# Shaping a helical minibinder against protein-arginine kinase

The target is the phosphagen kinase C-terminal domain of protein-arginine kinase from Exiguobacterium sp. The binding site consists mostly of loops, with a positively charged helix at one edge.

Target sequence: LVVSTRIRLARNVKDTVFSPVLSKEGERQLCDRLEGRLRGLKGFEYLHMRDYDEVTRQALMEKHLISPAVAANEESAVFLSEDETISVLINEEDHLRIQTLLPGYQVKEAFELANQVDALCAESLSYAFDEQLGYLTTCPSNIGTGLRASVMLHLPGLTLTGRISPILRELRKLGYTIRGRYGEGSDAAGRLFQLSNQRTLGSHESQLLADFMEVTEQVIQAERHA

Starting binder, 74 residues: SEIERLEAEQYAALYDIKAKVKEFDDAIAENERKGNKKEAEKLKREKRKETDKFIKRMKELDQEIAEAELEAEQ

The predicted pose of the binder on its target:
Amino acid sequence: LVVSTRIRLARNVKDTVFSPVLSKEGERQLCDRLEGRLRGLKGFEYLHMRDYDEVTRQALMEKHLISPAVAANEESAVFLSEDETISVLINEEDHLRIQTLLPGYQVKEAFELANQVDALCAESLSYAFDEQLGYLTTCPSNIGTGLRASVMLHLPGLTLTGRISPILRELRKLGYTIRGRYGEGSDAAGRLFQLSNQRTLGSHESQLLADFMEVTEQVIQAERHA
Amino acid sequence: SEIERLEAEQYAALYDIKAKVKEFDDAIAENERKGNKKEAEKLKREKRKETDKFIKRMKELDQEIAEAELEAEQ
């Protein structure tokens, strides 16, 4: 039922304009600065997008190791773990996006990996952080924890029995983003849906994850009964 | 669109609070460095008041956006 789990932490450097506001030279300087500051990330390879052709960038994007925004921006970068489960994106919408991608249903495990990398980055960087607001991010929806938790769900039973639409509406009313990832068309049995939390302000990470997991498990149970 | 207008309002509120927080933090640090503990605590209370207003406004806008998104699906 659960194909994969992704955790993403958005972080910015204190007293630095957000990446979308930087000039291209500013983005280059930030990439170089962060390469130097994060050299202590053992087991990671630093890839500056300027150094790679479009075919290589596209391949990384198709493997979900970088985002479309990073693939399109020569002055962005990624620290990529050897086993490709961890990507630290530089000059995405935020200065850093720490993401982990694990097969199956592994929300706590993915968060723990992301949190460990976040702690290592925090040793070398001063994050833009406020005790009341949490982490300051470019997009207002990410302020607070900066945490996005996502699962990719295979829901053929709910799709074939016509029960999927009420469930999608209820999830959206509860403040979750859910989107179909496999095409409409003739193969109803191939339905994939990405479920994500949507808002991060005013919530503690542990509560966000607990609520996200509870909702995910309700969807899984609904699929099993379909 | 309504969603774009609401999002623009969120961005405006974000940039306003970022400027205010920086001003408060600079002033608090200055007063703490000088040993003016009473003034530093006053500034922390004023900062909390402004951040609480921001949090409340952002939650209101989040709800309006969620309602607008739901209506667009119908």

The target's loops present the nonpolar Phe18, Leu133, Leu136, Pro140, Ile143 and Leu201, along with Asp130, Gln132 and Arg199. Its basic helix carries Arg169, Arg172 and Lys173. The binder meets this surface with two helices.

None of these binders has been made or assayed, so all structures and outcomes are computed predictions. Each trial mutates the baseline, meaning the best design so far, and its mutations are kept only if they improve on it.

## Helix 2 and the target's basic edge

Trial 1 makes Glu73 to Asp in the binder: likely a far poorer binder than the baseline. Glu73, near the end of helix 2, lies against target Arg172 and forms a salt bridge with it. Aspartate keeps the charge but is one carbon shorter, and the model can no longer place the binder reliably. Reach may matter here, at least in the starting design.

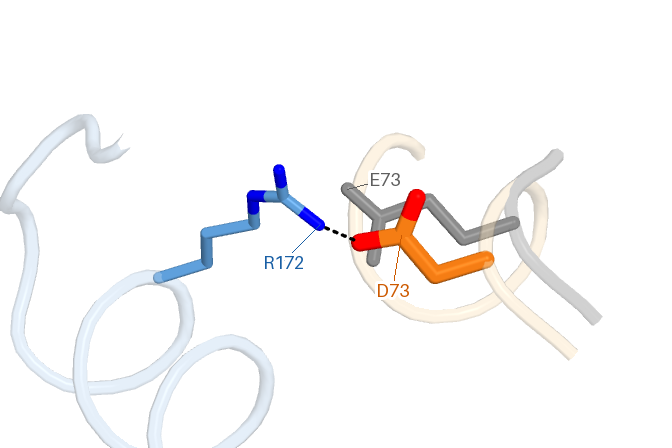
Glu73 to Asp beside target Arg172, with the old side chain in gray, the new in orange and the target in blue. Throughout, dashed lines are the polar contacts of just the one model drawn; the text follows the consensus of the predictions, so the two can differ.

Per the model, binding after Leu70 to Trp in trial 2 moves downward. Leu70 rests against target Lys173, whose long hydrocarbon stem can support a nonpolar neighbor. With tryptophan, no dependable bound arrangement emerges, perhaps because its double ring is too bulky for this spot.

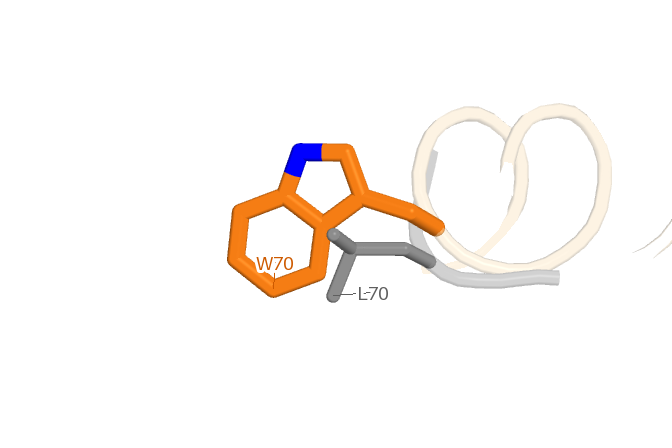
Leu70 to Trp, with the old binder laid onto the new pose and no target residue near enough to draw.

What happens to predicted binding with Glu69 to Gln, in trial 3, is that it goes up sharply. Both side chains only graze target Gln198, although over on helix 1, binder Lys18 gains a hydrogen bond to the backbone of target Thr137. The local contacts do not explain so large a gain. Gln69 joins the baseline.

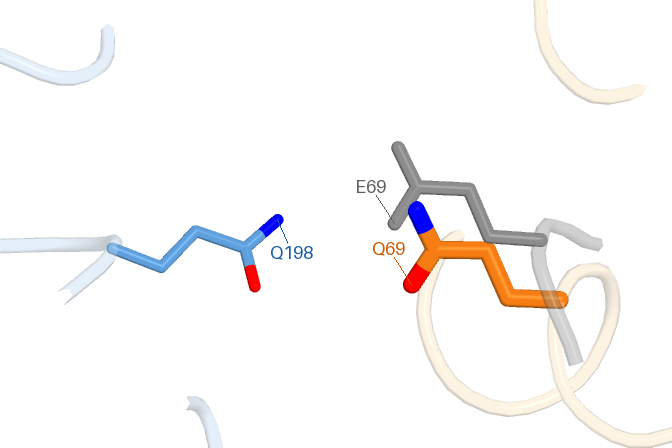
Glu69 to Gln, shown with target Gln198.

Here is what Leu70 to Asp does in trial 4: it greatly lowers predicted affinity. Leucine's contact with target Lys173 gives way to an uncertain placement of the whole binder. An acid beside a lysine looks attractive on paper, but the result suggests that this position needs nonpolar surface more than a complementary charge.

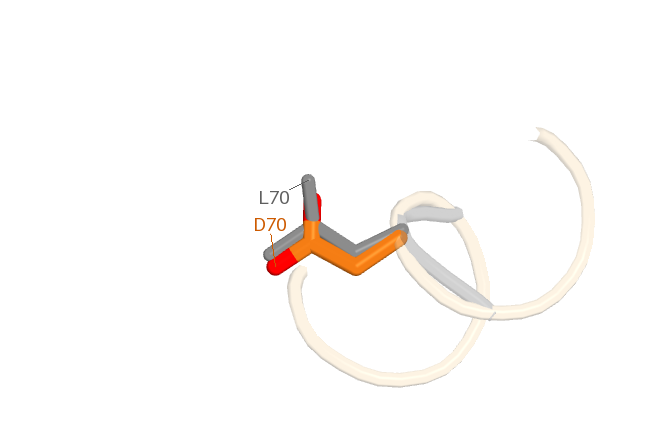
Leu70 to Asp, with the old binder overlaid on the new pose and no target residue within drawing range.

In trial 5, Glu73 to Gln is predicted to render the binder far less potent at binding the target. Glutamine has about the length of glutamate but cannot replace its salt bridge to target Arg172, and the model finds no convincing complex. The negative charge therefore seems to be an important part of what position 73 supplies.

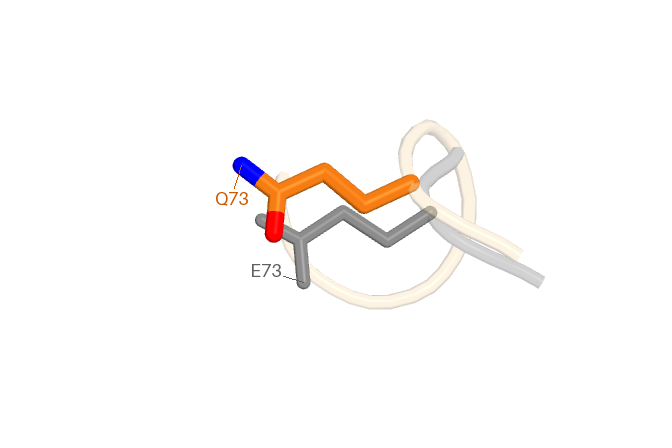
Glu73 to Gln, with the old binder superposed on the new pose and no target residue close enough to show.

## Along helix 2

Trial 6 brings Glu46 to Gln, probably indistinguishable from the baseline in predicted binding. Neither residue holds a lasting contact with the target from this early part of helix 2. Elsewhere, binder Lys18 meets target Leu136 and binder Leu70 meets target Arg169, without evident benefit. Glu46 stays.

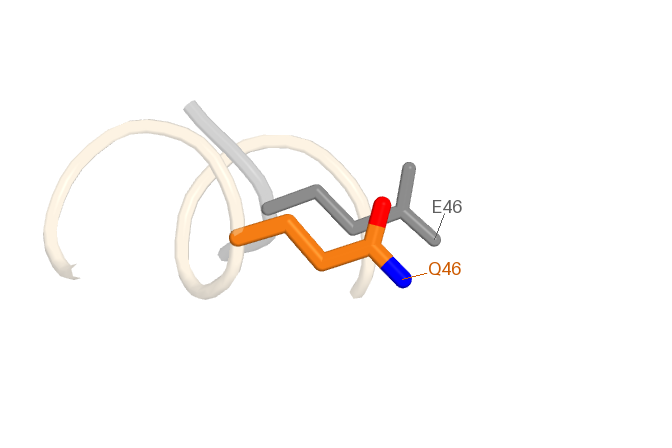
Glu46 to Gln, with no target residue near enough to draw.

Trial 7 makes Phe54 to Trp: likely a much poorer binder than the baseline. In the middle of helix 2, Phe54 sits against target Leu133 and Ile143, a natural pairing of an aromatic ring with aliphatic side chains. The tryptophan variant cannot be positioned with confidence, which suggests that this hydrophobic space has little room for a larger ring.

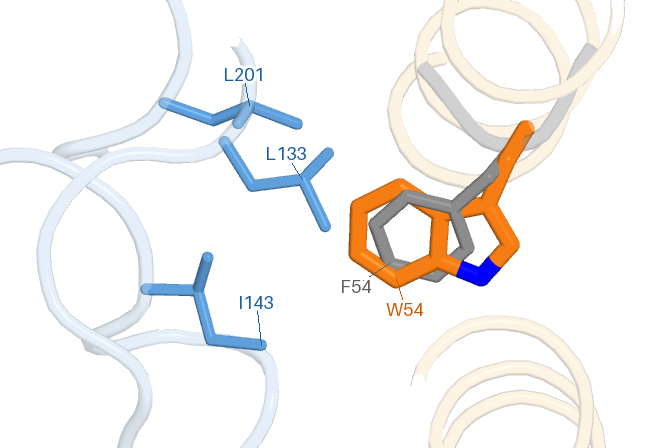
Phe54 to Trp, shown with target Leu133, Ile143 and Leu201.

Per the model, binding after Asp62 to Glu in trial 8 moves steeply downward. Asp62 presses against target Arg199 and pairs with its charge, whereas the longer acid leaves the binding mode unresolved. This baseline may be sensitive to small shifts in geometry, though without a reliable structure the cause is uncertain.

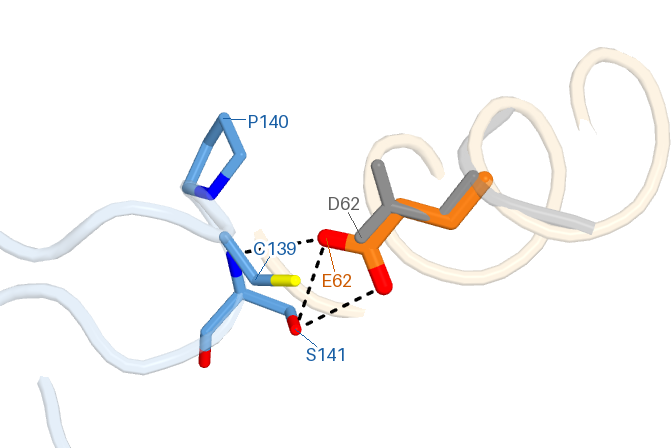
Asp62 to Glu, with the old binder laid onto the new pose and target Cys139, Pro140 and Ser141 drawn.

With Ala66 to Val in trial 9, predicted binding goes up. Alanine has no persistent contact, while the branched valine just reaches target Arg172 and Lys173. Binder Glu73 also gains a salt bridge to target Arg169. A little more nonpolar bulk plausibly steadies the end of helix 2 against the basic helix. Val66 is carried forward.

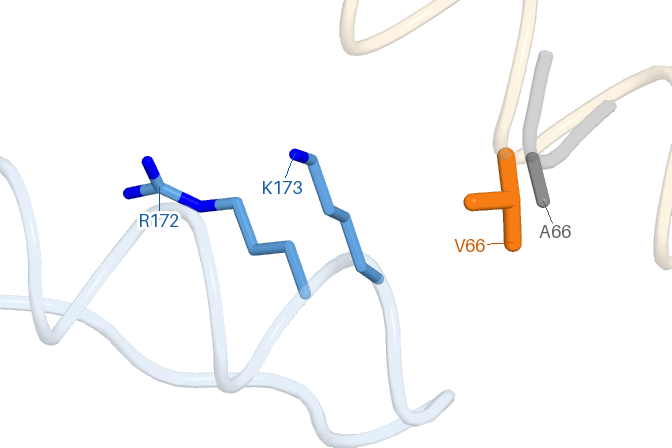
Ala66 to Val, shown with target Arg172 and Lys173.

Here is what Asp62 to Glu does when repeated on the new baseline in trial 10: it leaves predicted affinity about unchanged. Glu62 still leans on target Arg199 but loses the salt bridge, and binder Val21 picks up contact with target Asp130. The only difference from trial 8 is Val66, which appears to make the interface more forgiving. Asp62 stays.

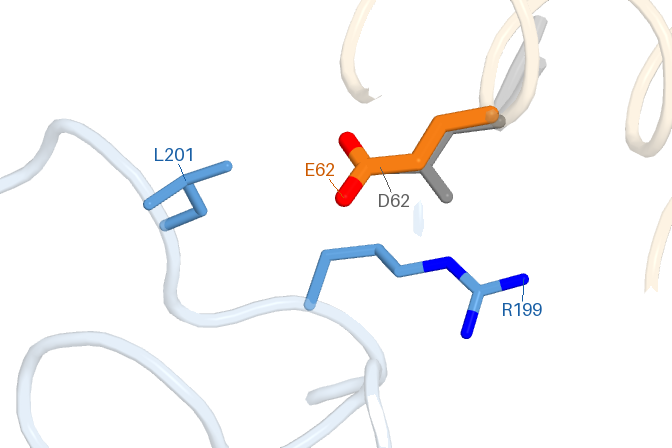
Asp62 to Glu, shown with target Arg199 and Leu201.

In trial 11, Glu73 to Asp renders the binder neither more nor less potent in the prediction. Glutamate pairs with target Arg169 and Arg172, while the shorter aspartate holds only Arg172. The mutation that is so costly in trial 1 is thus tolerated with Gln69 and Val66 present, a reminder that an outcome depends on the surrounding sequence. The baseline keeps Glu73.

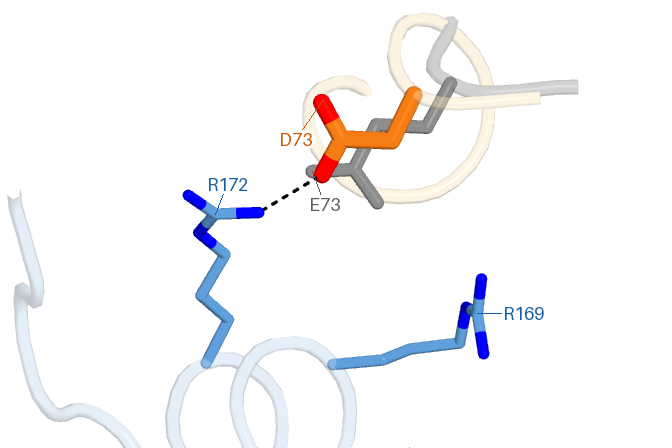
Glu73 to Asp, shown with target Arg169 and Arg172.

## Helix 1 and the target's loops

Trial 12 brings Lys18 to Phe, predicted to bind more tightly than the baseline. On helix 1, the lysine's hydrogen bond to the backbone of target Thr137 is traded for ring packing against Leu136, Ile143 and the target's own Phe18. Binder Tyr15 also settles against target Phe18 and hydrogen-bonds to the backbone of target Thr138.

Binder Lys22 loses a salt bridge to target Asp15, and binder Ile55 loses touch with target Leu133. Covering the nonpolar patch with an aromatic ring seems to outweigh these losses, and the phenylalanine enters the baseline.

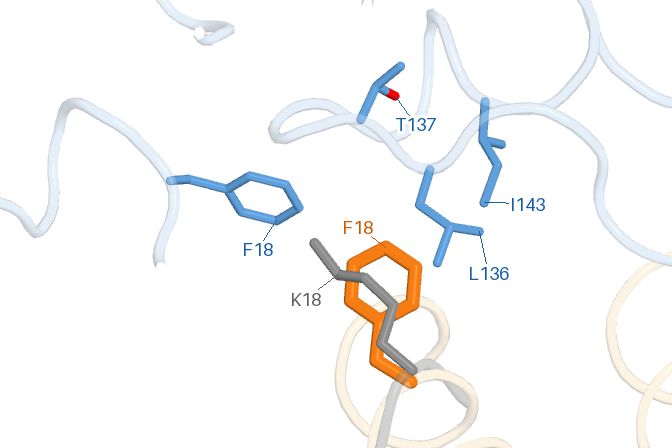
Binder Lys18 to Phe, shown with target Phe18, Leu136, Thr137 and Ile143.

Trial 13 combines Phe18 to Tyr, Lys59 to Ala and Glu73 to Asp in the binder: likely a better binder than the baseline. Tyr18 keeps the ring contacts and adds a hydrogen bond to the backbone of target Thr137, something its hydroxyl makes possible. On helix 2, Ala59 gives up the lysine's faint contact with target Leu201 and Gly202. Asp73 keeps the salt bridge to target Arg172 but loses its packing there and the bridge to Arg169.

Elsewhere, binder Phe54 gains packing with target Ile143 and Leu201, binder Arg48 loses its hydrogen bond to target Gln132, and binder Leu70 parts from target Arg169. Tyrosine is an appealing explanation, but this trial cannot assign credit to any one mutation. All three are carried forward.

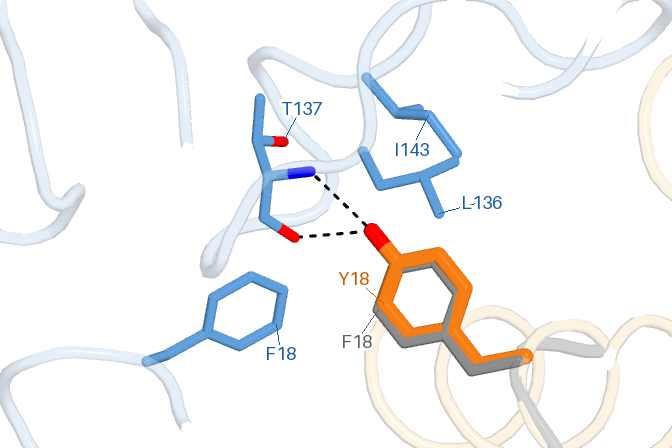
Binder Phe18 to Tyr, shown with target Phe18, Leu136, Thr137 and Ile143.

Per the model, binding after Tyr18 to His in trial 14 moves far downward. Histidine retains the hydrogen bond to target Thr137 and contact with target Phe18 and Leu136, but no longer reaches Ile143. Binder Tyr15 loses its hold on target Phe18 and Thr138, as does binder Phe54 on target Leu201.

New contacts from binder Leu14 to target Thr138 and Cys139, and the restored bridge from binder Lys22 to target Asp15, do not compensate. The smaller, more polar ring probably covers the patch too poorly.

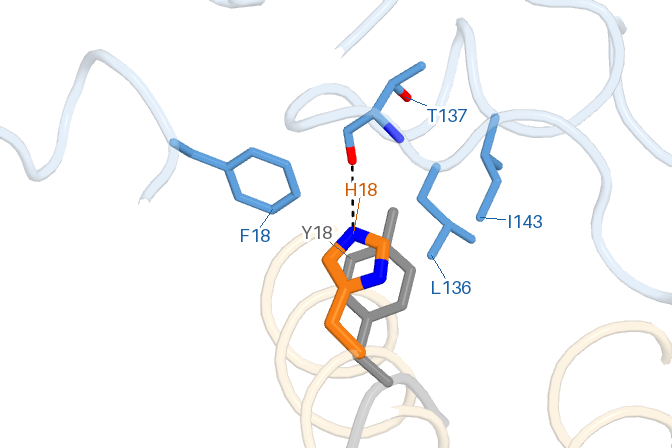
Binder Tyr18 to His, shown with target Phe18, Leu136, Thr137 and Ile143.

## Charged and nonpolar contacts of helix 2

With Glu41 to Lys, Val66 to Leu and Asp73 to Glu together in trial 15, predicted binding stays put. Position 41 has no stable partner with either charge, and Leu66 rests on target Lys173 as valine does. Glu73 adds packing to the salt bridge with target Arg172, while binder Arg48 swaps packing for a hydrogen bond at target Gln132. The mutations may each be neutral or may offset one another, and none is kept.

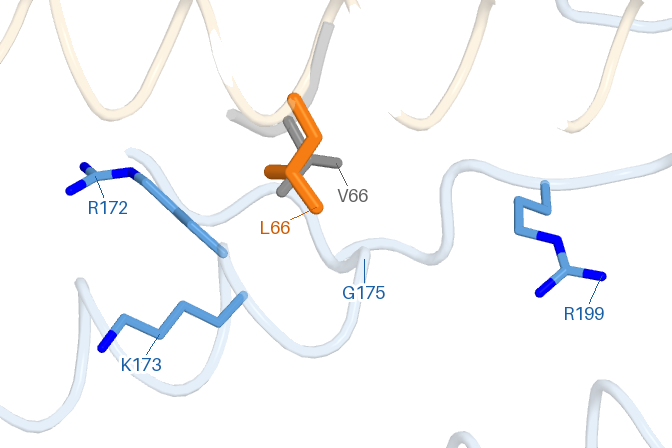
Val66 to Leu, shown with target Arg172, Lys173, Gly175 and Arg199.

Here is what Asp73 to Glu does alone in trial 16: it keeps predicted affinity essentially unchanged. The longer acid retains the bridge to target Arg172, lies against that residue and also pairs with Arg169. Binder Leu70 gains packing and a backbone hydrogen bond with target Arg169, and binder Asp62 gains a backbone hydrogen bond with target Arg199. Despite these extra contacts, either acid seems sufficient in this background, and Asp73 stays.

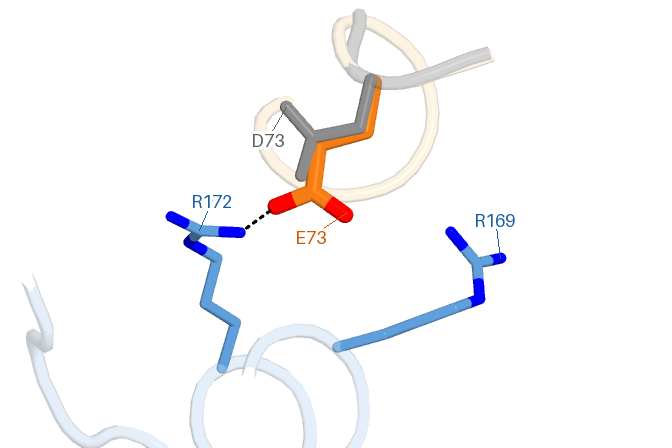
Asp73 to Glu, shown with target Arg169 and Arg172.

In trial 17, Ile55 to Trp leaves the binder's expected potency about where it is. Isoleucine contacts target Leu201, while tryptophan extends to Leu133 and Ile143 as well and hydrogen-bonds to the backbone of target Gln132. Binder Tyr18, Asp62 and Ile65 gain contact with target Leu133, Leu201 and Arg199, respectively.

However, binder Phe54 loses target Ile143 and Leu201, and binder Arg48 comes away from target Gln132. The large ring appears partly to take over surface that its neighbor already covers. Ile55 is retained.

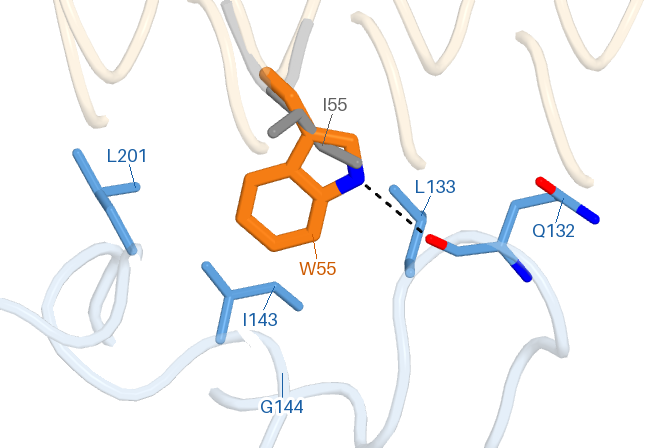
Ile55 to Trp, shown with target Gln132, Leu133, Ile143, Gly144 and Leu201.

Trial 18 brings Leu70 to Tyr, probably on par with the baseline in modelled binding. Tyrosine lies against target Lys173 as leucine does. Binder Arg48 gains a hydrogen bond to target Gln132 and binder Asp73 touches target Arg169, while binder Met58 loses target Pro140. A single ring seems to supply suitable nonpolar surface, though comparison with tryptophan is uncertain because the baselines differ. Leu70 stays.

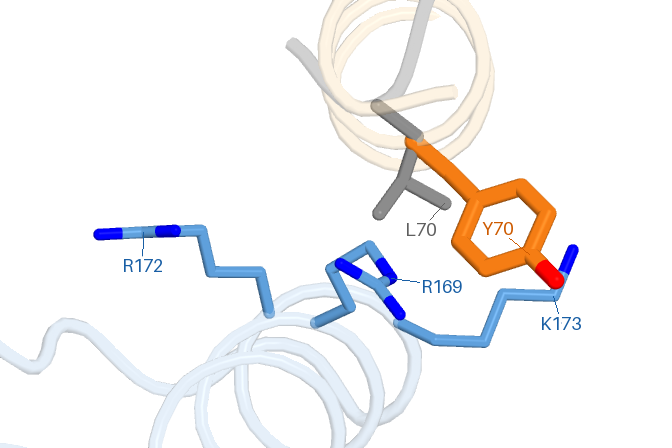
Leu70 to Tyr, shown with target Arg169, Arg172 and Lys173.

## The whole interface

The best design comes from trial 13 and is predicted to bind far better than the start, with a confidently modelled interface. It carries Lys18 to Tyr, Lys59 to Ala, Ala66 to Val, Glu69 to Gln and Glu73 to Asp.

Final sequence: SEIERLEAEQYAALYDIYAKVKEFDDAIAENERKGNKKEAEKLKREKRKETDKFIKRMAELDQEIVEAQLEADQ

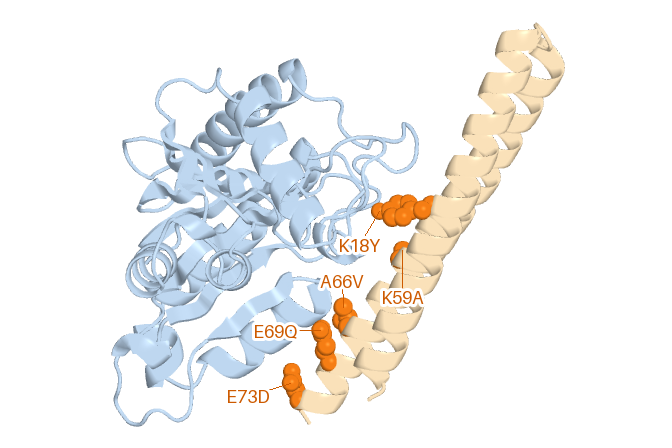
The final complex, with the target in pale blue, the binder in pale orange and side chains that differ from the start as orange spheres.

The predictions favor a binder that covers the target's nonpolar loops. Binder Gln10, Tyr11, Leu14 and Met58 gather around target Pro140, while binder Ile17, Thr51, Phe54 and Ile55 span target Leu133, Ile143 and Leu201. Of these, only positions 54 and 55 are varied: the first prefers phenylalanine to tryptophan, and the second accepts tryptophan without gain. Binder position 18 does best with a six-membered aromatic ring against target Phe18, Leu136 and Ile143, with tyrosine also bonding to the backbone of Thr137.

Toward the basic edge, the predictions favor valine over alanine at binder position 66, glutamine over glutamate at 69, leucine or tyrosine at 70, and an acid at 73 facing target Arg172. Aspartate is the safer choice at 62, although acid length there and at 73 matters little once Gln69 and Val66 are both present. They argue against histidine at 18, tryptophan at 54 or 70, aspartate at 70, and neutral glutamine in place of the acid at 73.